The target is a DUF3088 domain-containing protein from the Bacteroidota/Chlorobiota group.

Target sequence: MKKLFLLKADFQDASRADGKRYFCPDCVMIEGLLSYYPRLLNELEVKYVNFARPRPALVDLLGEENQSCPVLVLENGTFINDTNEIIRHLTENHKIGYSH

Starting binder: SSELEERFEERFEELDEVEDLVREVGDRQEINLFDAIRENMEDLYENYEERKDKETPSKPKVFRLMIEQMEKLHEIFLELVEKVEKKLEERNQ

This is the structural model for those sequences.
């Protein structure tokens, strides 16, 4: 089963020292697809990870240099970490609408 | 593993020990930074808890990276504490 890793929303970043809360814009876009096409939840294992690095599940699967989110891990162990390519993969293989 | 657990406990104890001082004498940015440090430490600890009882080939590397991240957060923390302690000293002079 393919694994989709997304960042948890509403995180802080101590290295910025600004007191602001953030979200990952690309992860929000993918969340929007899960909301529009909830059947994807039957075809993908969706996992939410903390902002803080290391992100152990991603290190385990992809190595320490590939911890970015969003990322789609395919059944053969390869992965897609470009948001537009993730969307294209879902359109072509999981029968959802096309990005306009 | 046991050593890393003890490091987390020490770091959280240190945060707890200075929280009242930071909230009393710190400015808005210093208080916000303290809260961000604690939140990032809590997230790091959550990542550790999810992995500590699993046997994976990458576990030693993951724990090393956690120690490195904890050390980065600790450096930020120590700079914050120094600033707020100086403010307290200046008030008492």
């Amino acid at each position: 089963m393919k694994k989709l890793f997304l960042l948890k929303a509403d995180f802080q970043d101590a290295s910025r020292a600004d007191g602001k809360r953030y979200f990952c814009p690309d992860c929000v876009m993918i969340e929007g697809l899960l909301s529009y096409y909830p059947r994807l939840l039957n075809e993908l294992e969706v996992k939410y990870v903390n902002f803080a690095r290391p992100r152990p599940a991603l290190v385990d699967l992809l190595g320490e240099e590939n911890q970015s989110c969003p990322v789609l891990v395919l059944e053969n162990g390869t992965f897609i970490n470009d948001t537009n390519e993730i969307i294209r993969h879902l359109t072509e293989n999981h029968k959802i609408g096309y990005s306009h | 593993s046991s050593e890393l657990e003890e490091r987390f406990e020490e770091r959280f104890e240190e945060l707890d020990e200075v929280e009242d001082l930071v909230r009393e004498v710190g400015d808005r940015q210093e208080i916000n930074l303290f809260d961000a440090i604690r939140e990032n430490m809590e997230d790091l600890y959550e990542n550790y808890e999810e992995r500590k009882d699993k046997e994976t080939p990458s576990k030693p590397k993951v724990f090393r990276l956690m120690i490195e991240q904890m050390e980065k957060l600790h450096e930020i923390f120590l700079e914050l504490v120094e600033k707020v302690e100086k403010k307290l000293e200046e008030r008492n002079q």

All structures and effects of substitutions described here are computed predictions, not measurements.

## Round 1: position 58

Note: S to K at position 58 is expected to leave the complex about as strong as before. In the binder's third helix, S58 hydrogen-bonds to target D60 and rests against it. Lysine instead contacts target V59 and bonds to its backbone, apparently an even trade. The starting design stays.

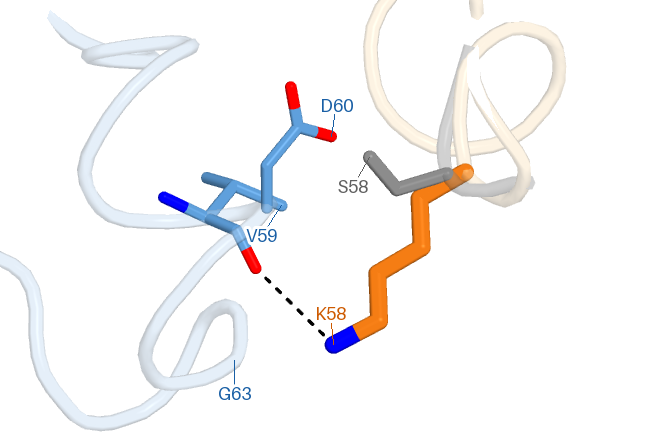
S to K at position 58, with the old side chain gray, the new one orange, and target V59, D60 and G63 blue. Here and below, any dashes link polar atoms that lie close in one sampled model; the description keeps to bonds found in a majority of the models.

## Round 2: position 13

E to R at position 13 yields a binder predicted to grip about as firmly as the best design so far. Neither side chain makes steady contact with the target from this site in the first helix, which probably explains why reversing the charge matters little. E13 stays.

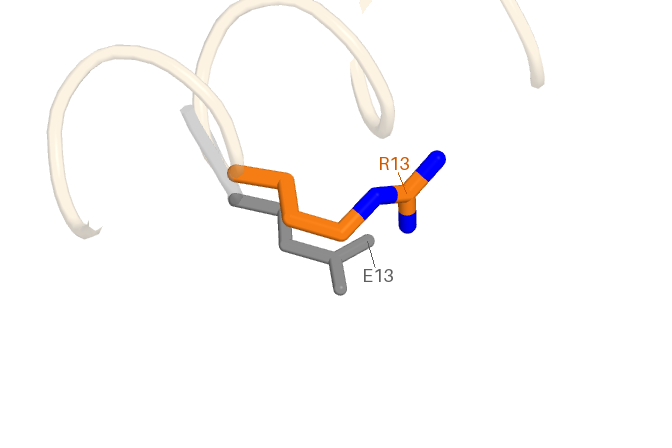
E to R at position 13, with no target residue near enough to draw.

## Round 3: position 39

Introducing E to S at position 39 is predicted to raise binding. In the second helix, E39 hydrogen-bonds to the side chain and backbone of target Q12 and forms a salt bridge with target R21. Serine keeps only the packing against Q12. Elsewhere, binder D43 gains contact with target A52, and binder A36 loses contact with Q12.

The contacts do not readily explain a gain despite these lost polar bonds, though a smaller residue may let the helix sit more comfortably. S39 is carried forward.

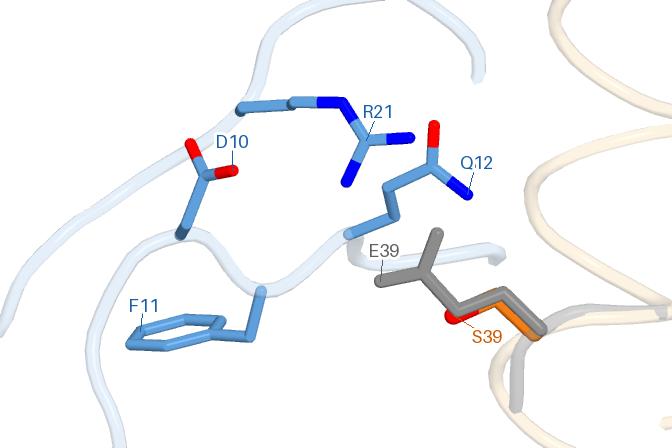
E to S at position 39, beside target D10, F11, Q12 and R21.

## Round 4: position 47

Against the target, the form with N to D at position 47 is predicted to perform on a par with the best design so far. N47, in the second helix, hydrogen-bonds to target N50 and to the backbone of target A52 and P54. Aspartate, which lacks the amide donor, loses both backbone bonds but keeps the N50 bond and the contact with target P56. A new bond from binder D43 to the A52 backbone may partly compensate. N47 stays.

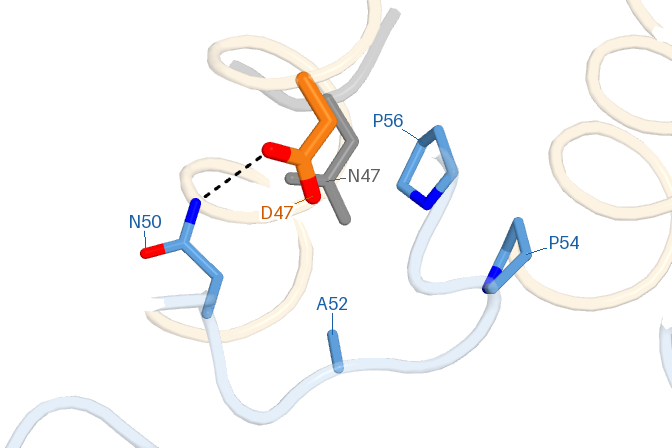
N to D at position 47, among target N50, A52, P54 and P56.

## Round 5: position 43

Note: D to E at position 43 is expected to strengthen the complex. D43, in the second helix, lies against target N50 and A52. E43 still touches N50, bonds to it through its own backbone, and adds hydrogen bonds to the backbone of target F51 and A52.

The extra methylene plausibly brings the carboxylate within reach of this loop's backbone amides. That seems to outweigh the loss of the salt bridge between binder E46 and target K8. E43 is carried forward with S39.

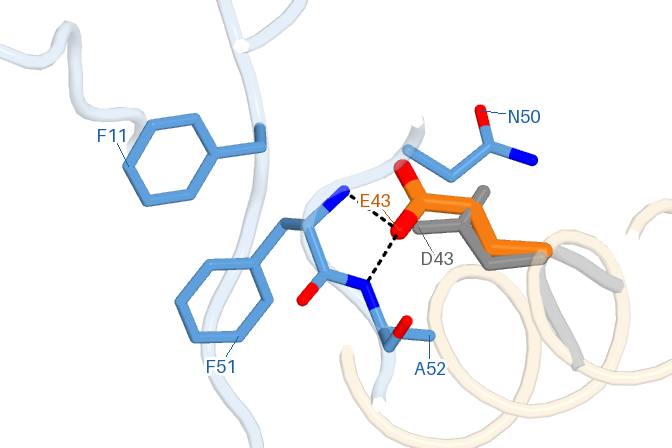
D to E at position 43, beside target F11, N50, F51 and A52.

## Round 6: position 36

A to F at position 36 yields a binder predicted to grip less firmly than the best design so far. A36, in the second helix, sits against target A14, while phenylalanine spreads across target Q12, D13 and A14. Binder E43 gains contact with target A52, but binder L33 leaves A14, binder S39 leaves Q12, and binder N40 loses its bond to the Q12 backbone. The ring probably props the helix away from this loop. A36 stays.

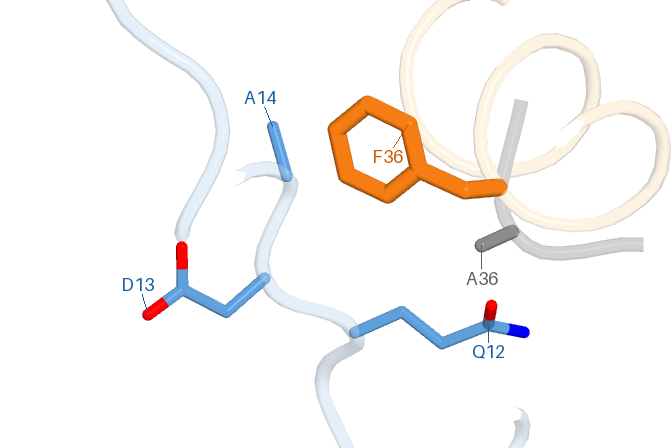
A to F at position 36, facing target Q12, D13 and A14.

## Round 7: position 29

Introducing Q to A at position 29 is predicted to leave binding essentially intact. This second-helix site has no lasting contact with the target in either form, so trimming the side chain appears to cost nothing at the interface. Q29 stays.

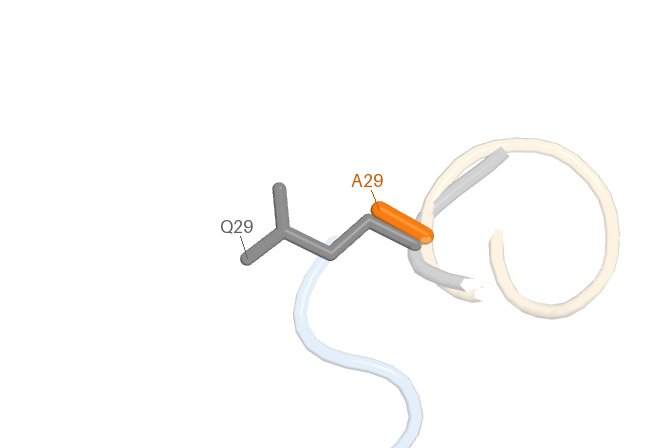
Q to A at position 29, with no target residue in range.

## Round 8: position 76

The form with I to L at position 76 is predicted to perform much like the best design so far. From the third helix, I76 only grazes target A14. Leucine settles against it, but binder L33 loses its own A14 contact, while binder N32 picks up target D18. One hydrophobic contact seems simply to replace another. I76 stays.

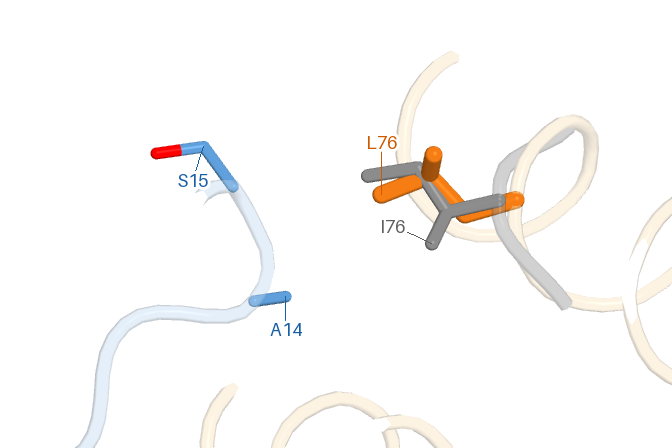
I to L at position 76, near target A14 and S15.

## Round 9: position 66

Note: M to F at position 66 is expected to leave the strength of the complex largely unchanged. Both side chains reach from the third helix to target P54, suggesting that either a flexible chain or an aromatic ring can cover this proline. Binder R51 and L65 gain packing against target D60 and V59 respectively, while binder V62 loses target P56. M66 stays.

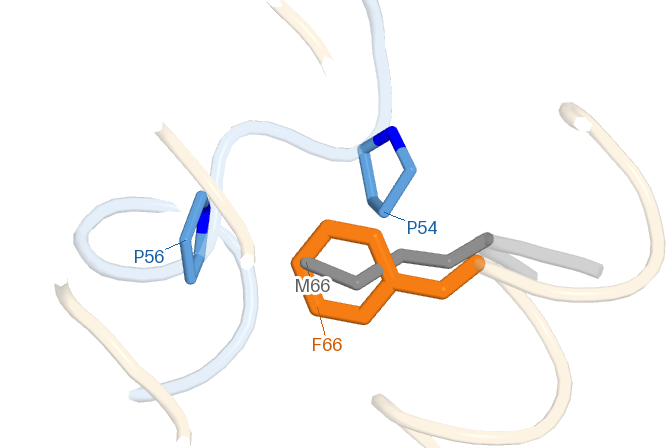
M to F at position 66, beside target P54 and P56.

## Round 10: position 65

L to I at position 65 yields a binder predicted to hold the target less firmly than the best design so far. Both isomers touch target P54 and E64 from the third helix, so the contacts do not explain the drop. Isoleucine branches closer to the backbone, which may suit the helix or the local fit less well. L65 stays.

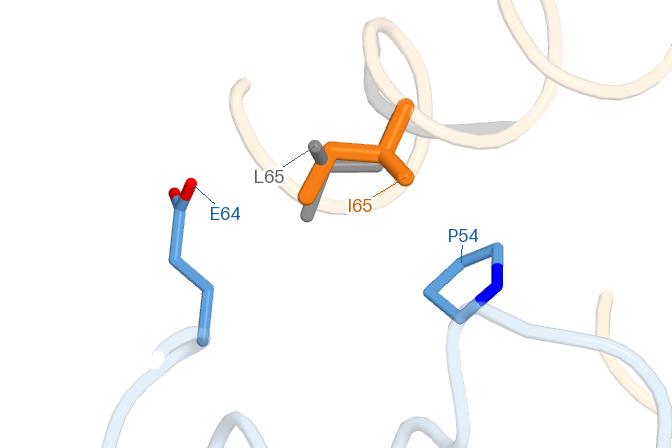
L to I at position 65, with target P54 and E64.

## Round 11: position 52

Introducing K to V at position 52 is expected to leave binding about where it is. Neither the charged lysine nor the nonpolar valine engages the target steadily from this part of the second helix, consistent with the lack of effect. K52 stays.

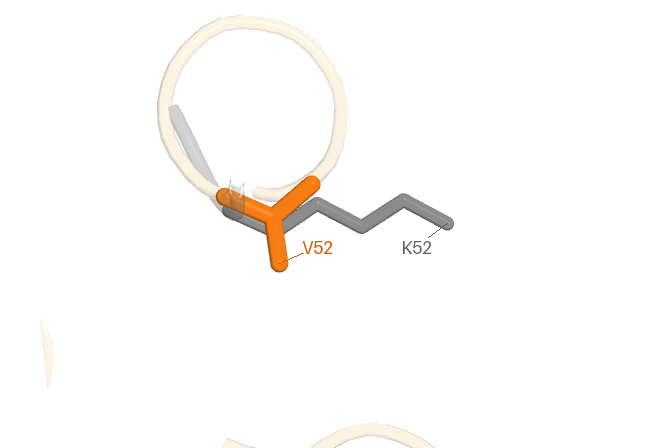
K to V at position 52, with no target residue close enough to show.

## Round 12: position 76

Against the target, the form with I to Q at position 76 is modelled as roughly level with the best design so far. Where isoleucine only brushes target A14, glutamine rests on it and hydrogen-bonds to its backbone. As with leucine here, binder L33 loses A14 and binder N32 gains target D18. Closer contact from this position, polar or nonpolar, seems to bring no net benefit. I76 stays.

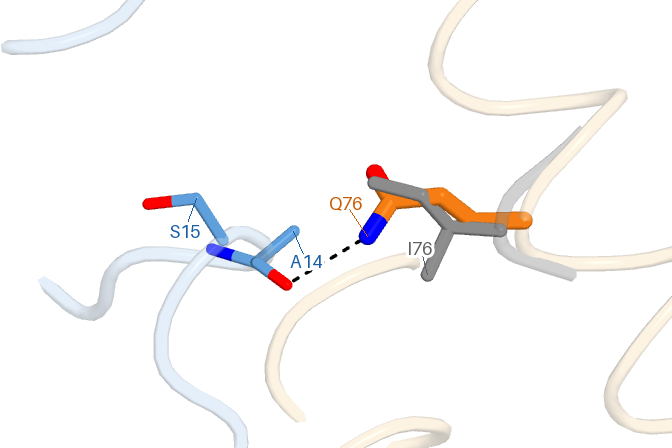
I to Q at position 76, near target A14 and S15.

## Round 13: position 47

Note: N to D at position 47, now alongside E43, is expected to leave the complex about as stable as before. Aspartate again keeps target N50 and P56 while losing the bonds to the backbone of target A52 and P54. This time binder E46 regains its salt bridge with target K8. The two backbone bonds look dispensable in both backgrounds, perhaps because neighbors compensate. N47 stays.

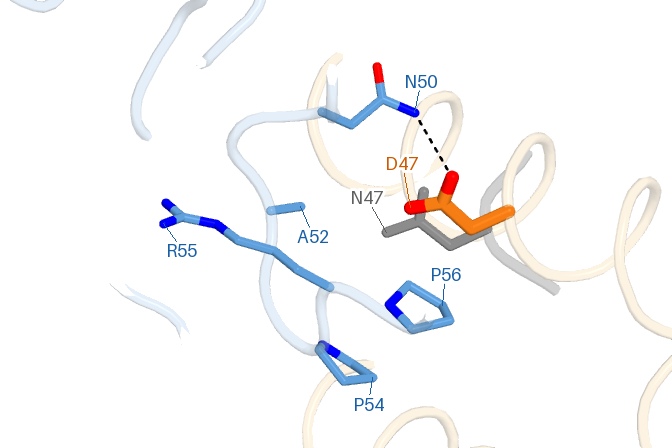
N to D at position 47, among target N50, A52, P54, R55 and P56.

## Round 14: position 51

R to W at position 51 yields a binder with about the same predicted grip as the best design so far. R51, in the second helix, lies on target P56 and forms a salt bridge with target D60. Tryptophan covers target P56, A57 and D60, and its broad surface may offset the lost charge pair. Binder N32 and L65 gain target D18 and V59 respectively, and binder L33 loses target A14. R51 stays.

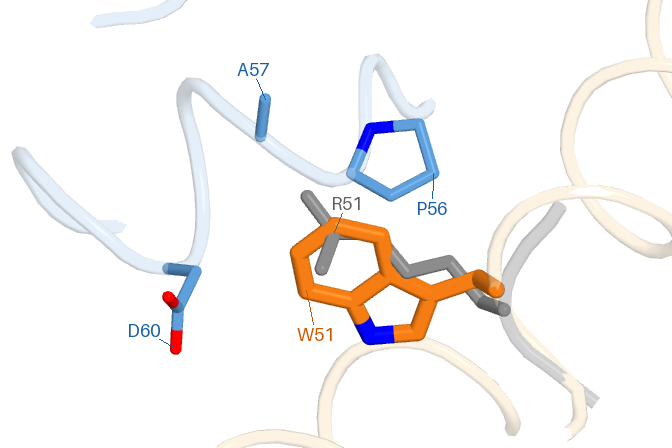
R to W at position 51, facing target P56, A57 and D60.

## Round 15: position 46

Introducing E to Q at position 46 is predicted to leave binding much the same. Acid and amide both hydrogen-bond to target N50 from the second helix. The salt bridge to target K8 is already absent from the best design so far, so the charge probably has little to contribute. E46 stays.

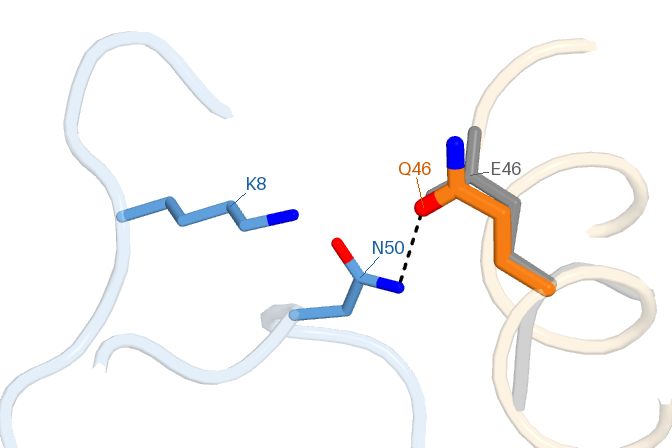
E to Q at position 46, with target K8 and N50.

## Round 16: position 36

The form with A to I at position 36 is predicted to perform far worse than the best design so far. Isoleucine adds target Q12 and A17 to alanine's contact with target A14. As with phenylalanine, binder E43 gains target A52, while binder L33 loses A14, binder S39 loses Q12, and binder N40 loses its Q12 backbone bond.

Two larger residues disrupting the same contacts suggest that there is little room here. Branching next to the backbone may make isoleucine especially hard to fit. A36 stays.

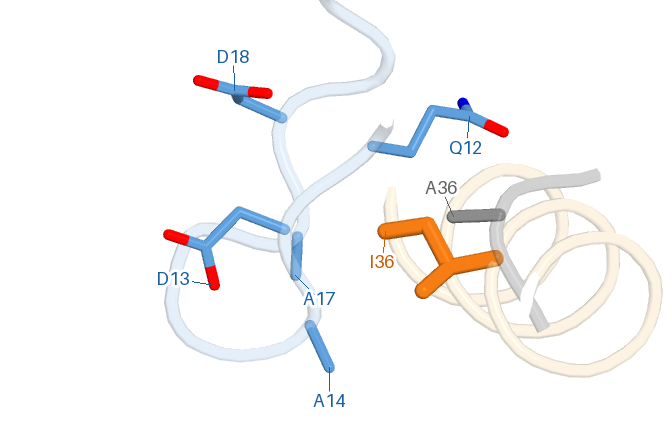
A to I at position 36, facing target Q12, D13, A14, A17 and D18.

## Round 17: position 43

Note: E to R at position 43 is expected to weaken the complex. Arginine retains the contacts with target N50 but loses the bonds to the backbone of target F51 and A52, while binder N32 gains target D18. Arginine's side chain donates hydrogen bonds where glutamate's accepts them, supporting the inference that this loop needs an acceptor with enough reach. E43 stays.

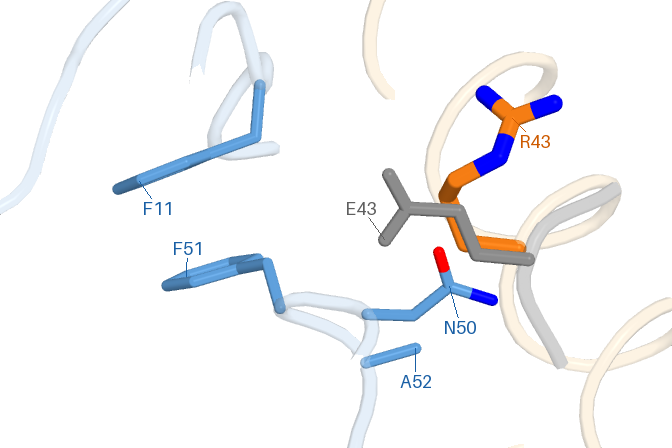
E to R at position 43, beside target F11, N50, F51 and A52.

## Round 18: position 33

L to Q at position 33 yields a binder predicted to hold on about as firmly as the best design so far. L33, in the second helix, leans on target A14 and A17. Glutamine keeps the packing against A17 and hydrogen-bonds to the backbone of both, apparently making up for the lost nonpolar contact. L33 stays.

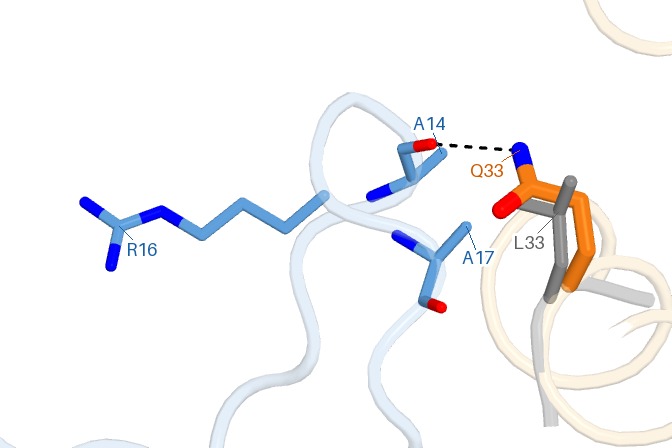
L to Q at position 33, near target A14, R16 and A17.

## Round 19: position 33

Introducing L to N at position 33 is expected to leave binding largely intact. Asparagine gives up target A14, keeps target A17 and bonds to the backbone of target D18, while binder I76 gains target S15. This loop seems to offer enough accessible backbone for a polar residue to stand in for leucine. L33 stays.

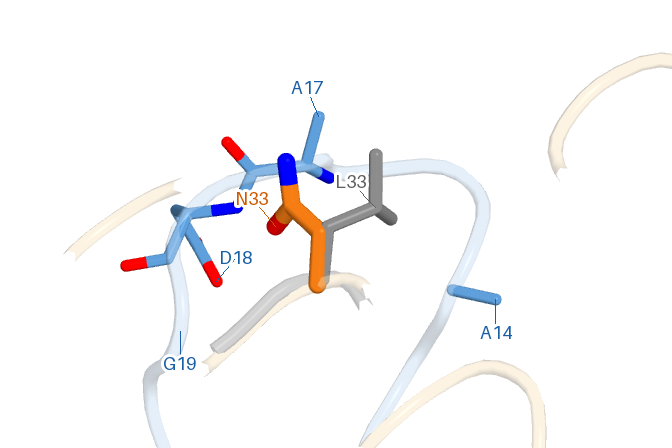
L to N at position 33, near target A14, A17, D18 and G19.

## The best design and what the target favors

Best design overall: SSELEERFEERFEELDEVEDLVREVGDRQEINLFDAIRSNMEELYENYEERKDKETPSKPKVFRLMIEQMEKLHEIFLELVEKVEKKLEERNQ

It carries E to S at position 39 and D to E at position 43. Its interface is modelled with confidence, and its predicted binding is far better than that of the starting design.

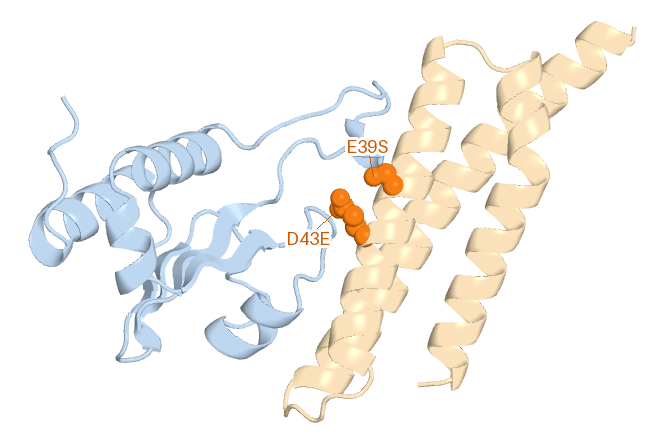
The final complex, with the target pale blue, the binder pale orange, and the changed side chains S39 and E43 as orange spheres.

The predictions favor a second helix that fits closely against two target loops. At the loop containing target Q12 and A14, they favor small residues, alanine at binder position 36 and serine at 39, with binder N40 bonding to the target backbone. At the loop containing target N50 to A52, they favor glutamate at binder position 43 over the shorter aspartate or the positive arginine. Binder positions 46 and 47 bond to target N50 as either acids or amides.

Around target P54, P56 and V59, the modelled interface rests on nonpolar binder V62, L65 and M66. Leucine is preferred to isoleucine at 65, while 66 also accepts phenylalanine. Binder positions 33, 51, 58 and 76 tolerate the alternatives tried, without predicted gain. The main thing to avoid is bulk at position 36, where a larger side chain touches more of the target but costs its neighbors their contacts and lowers predicted binding.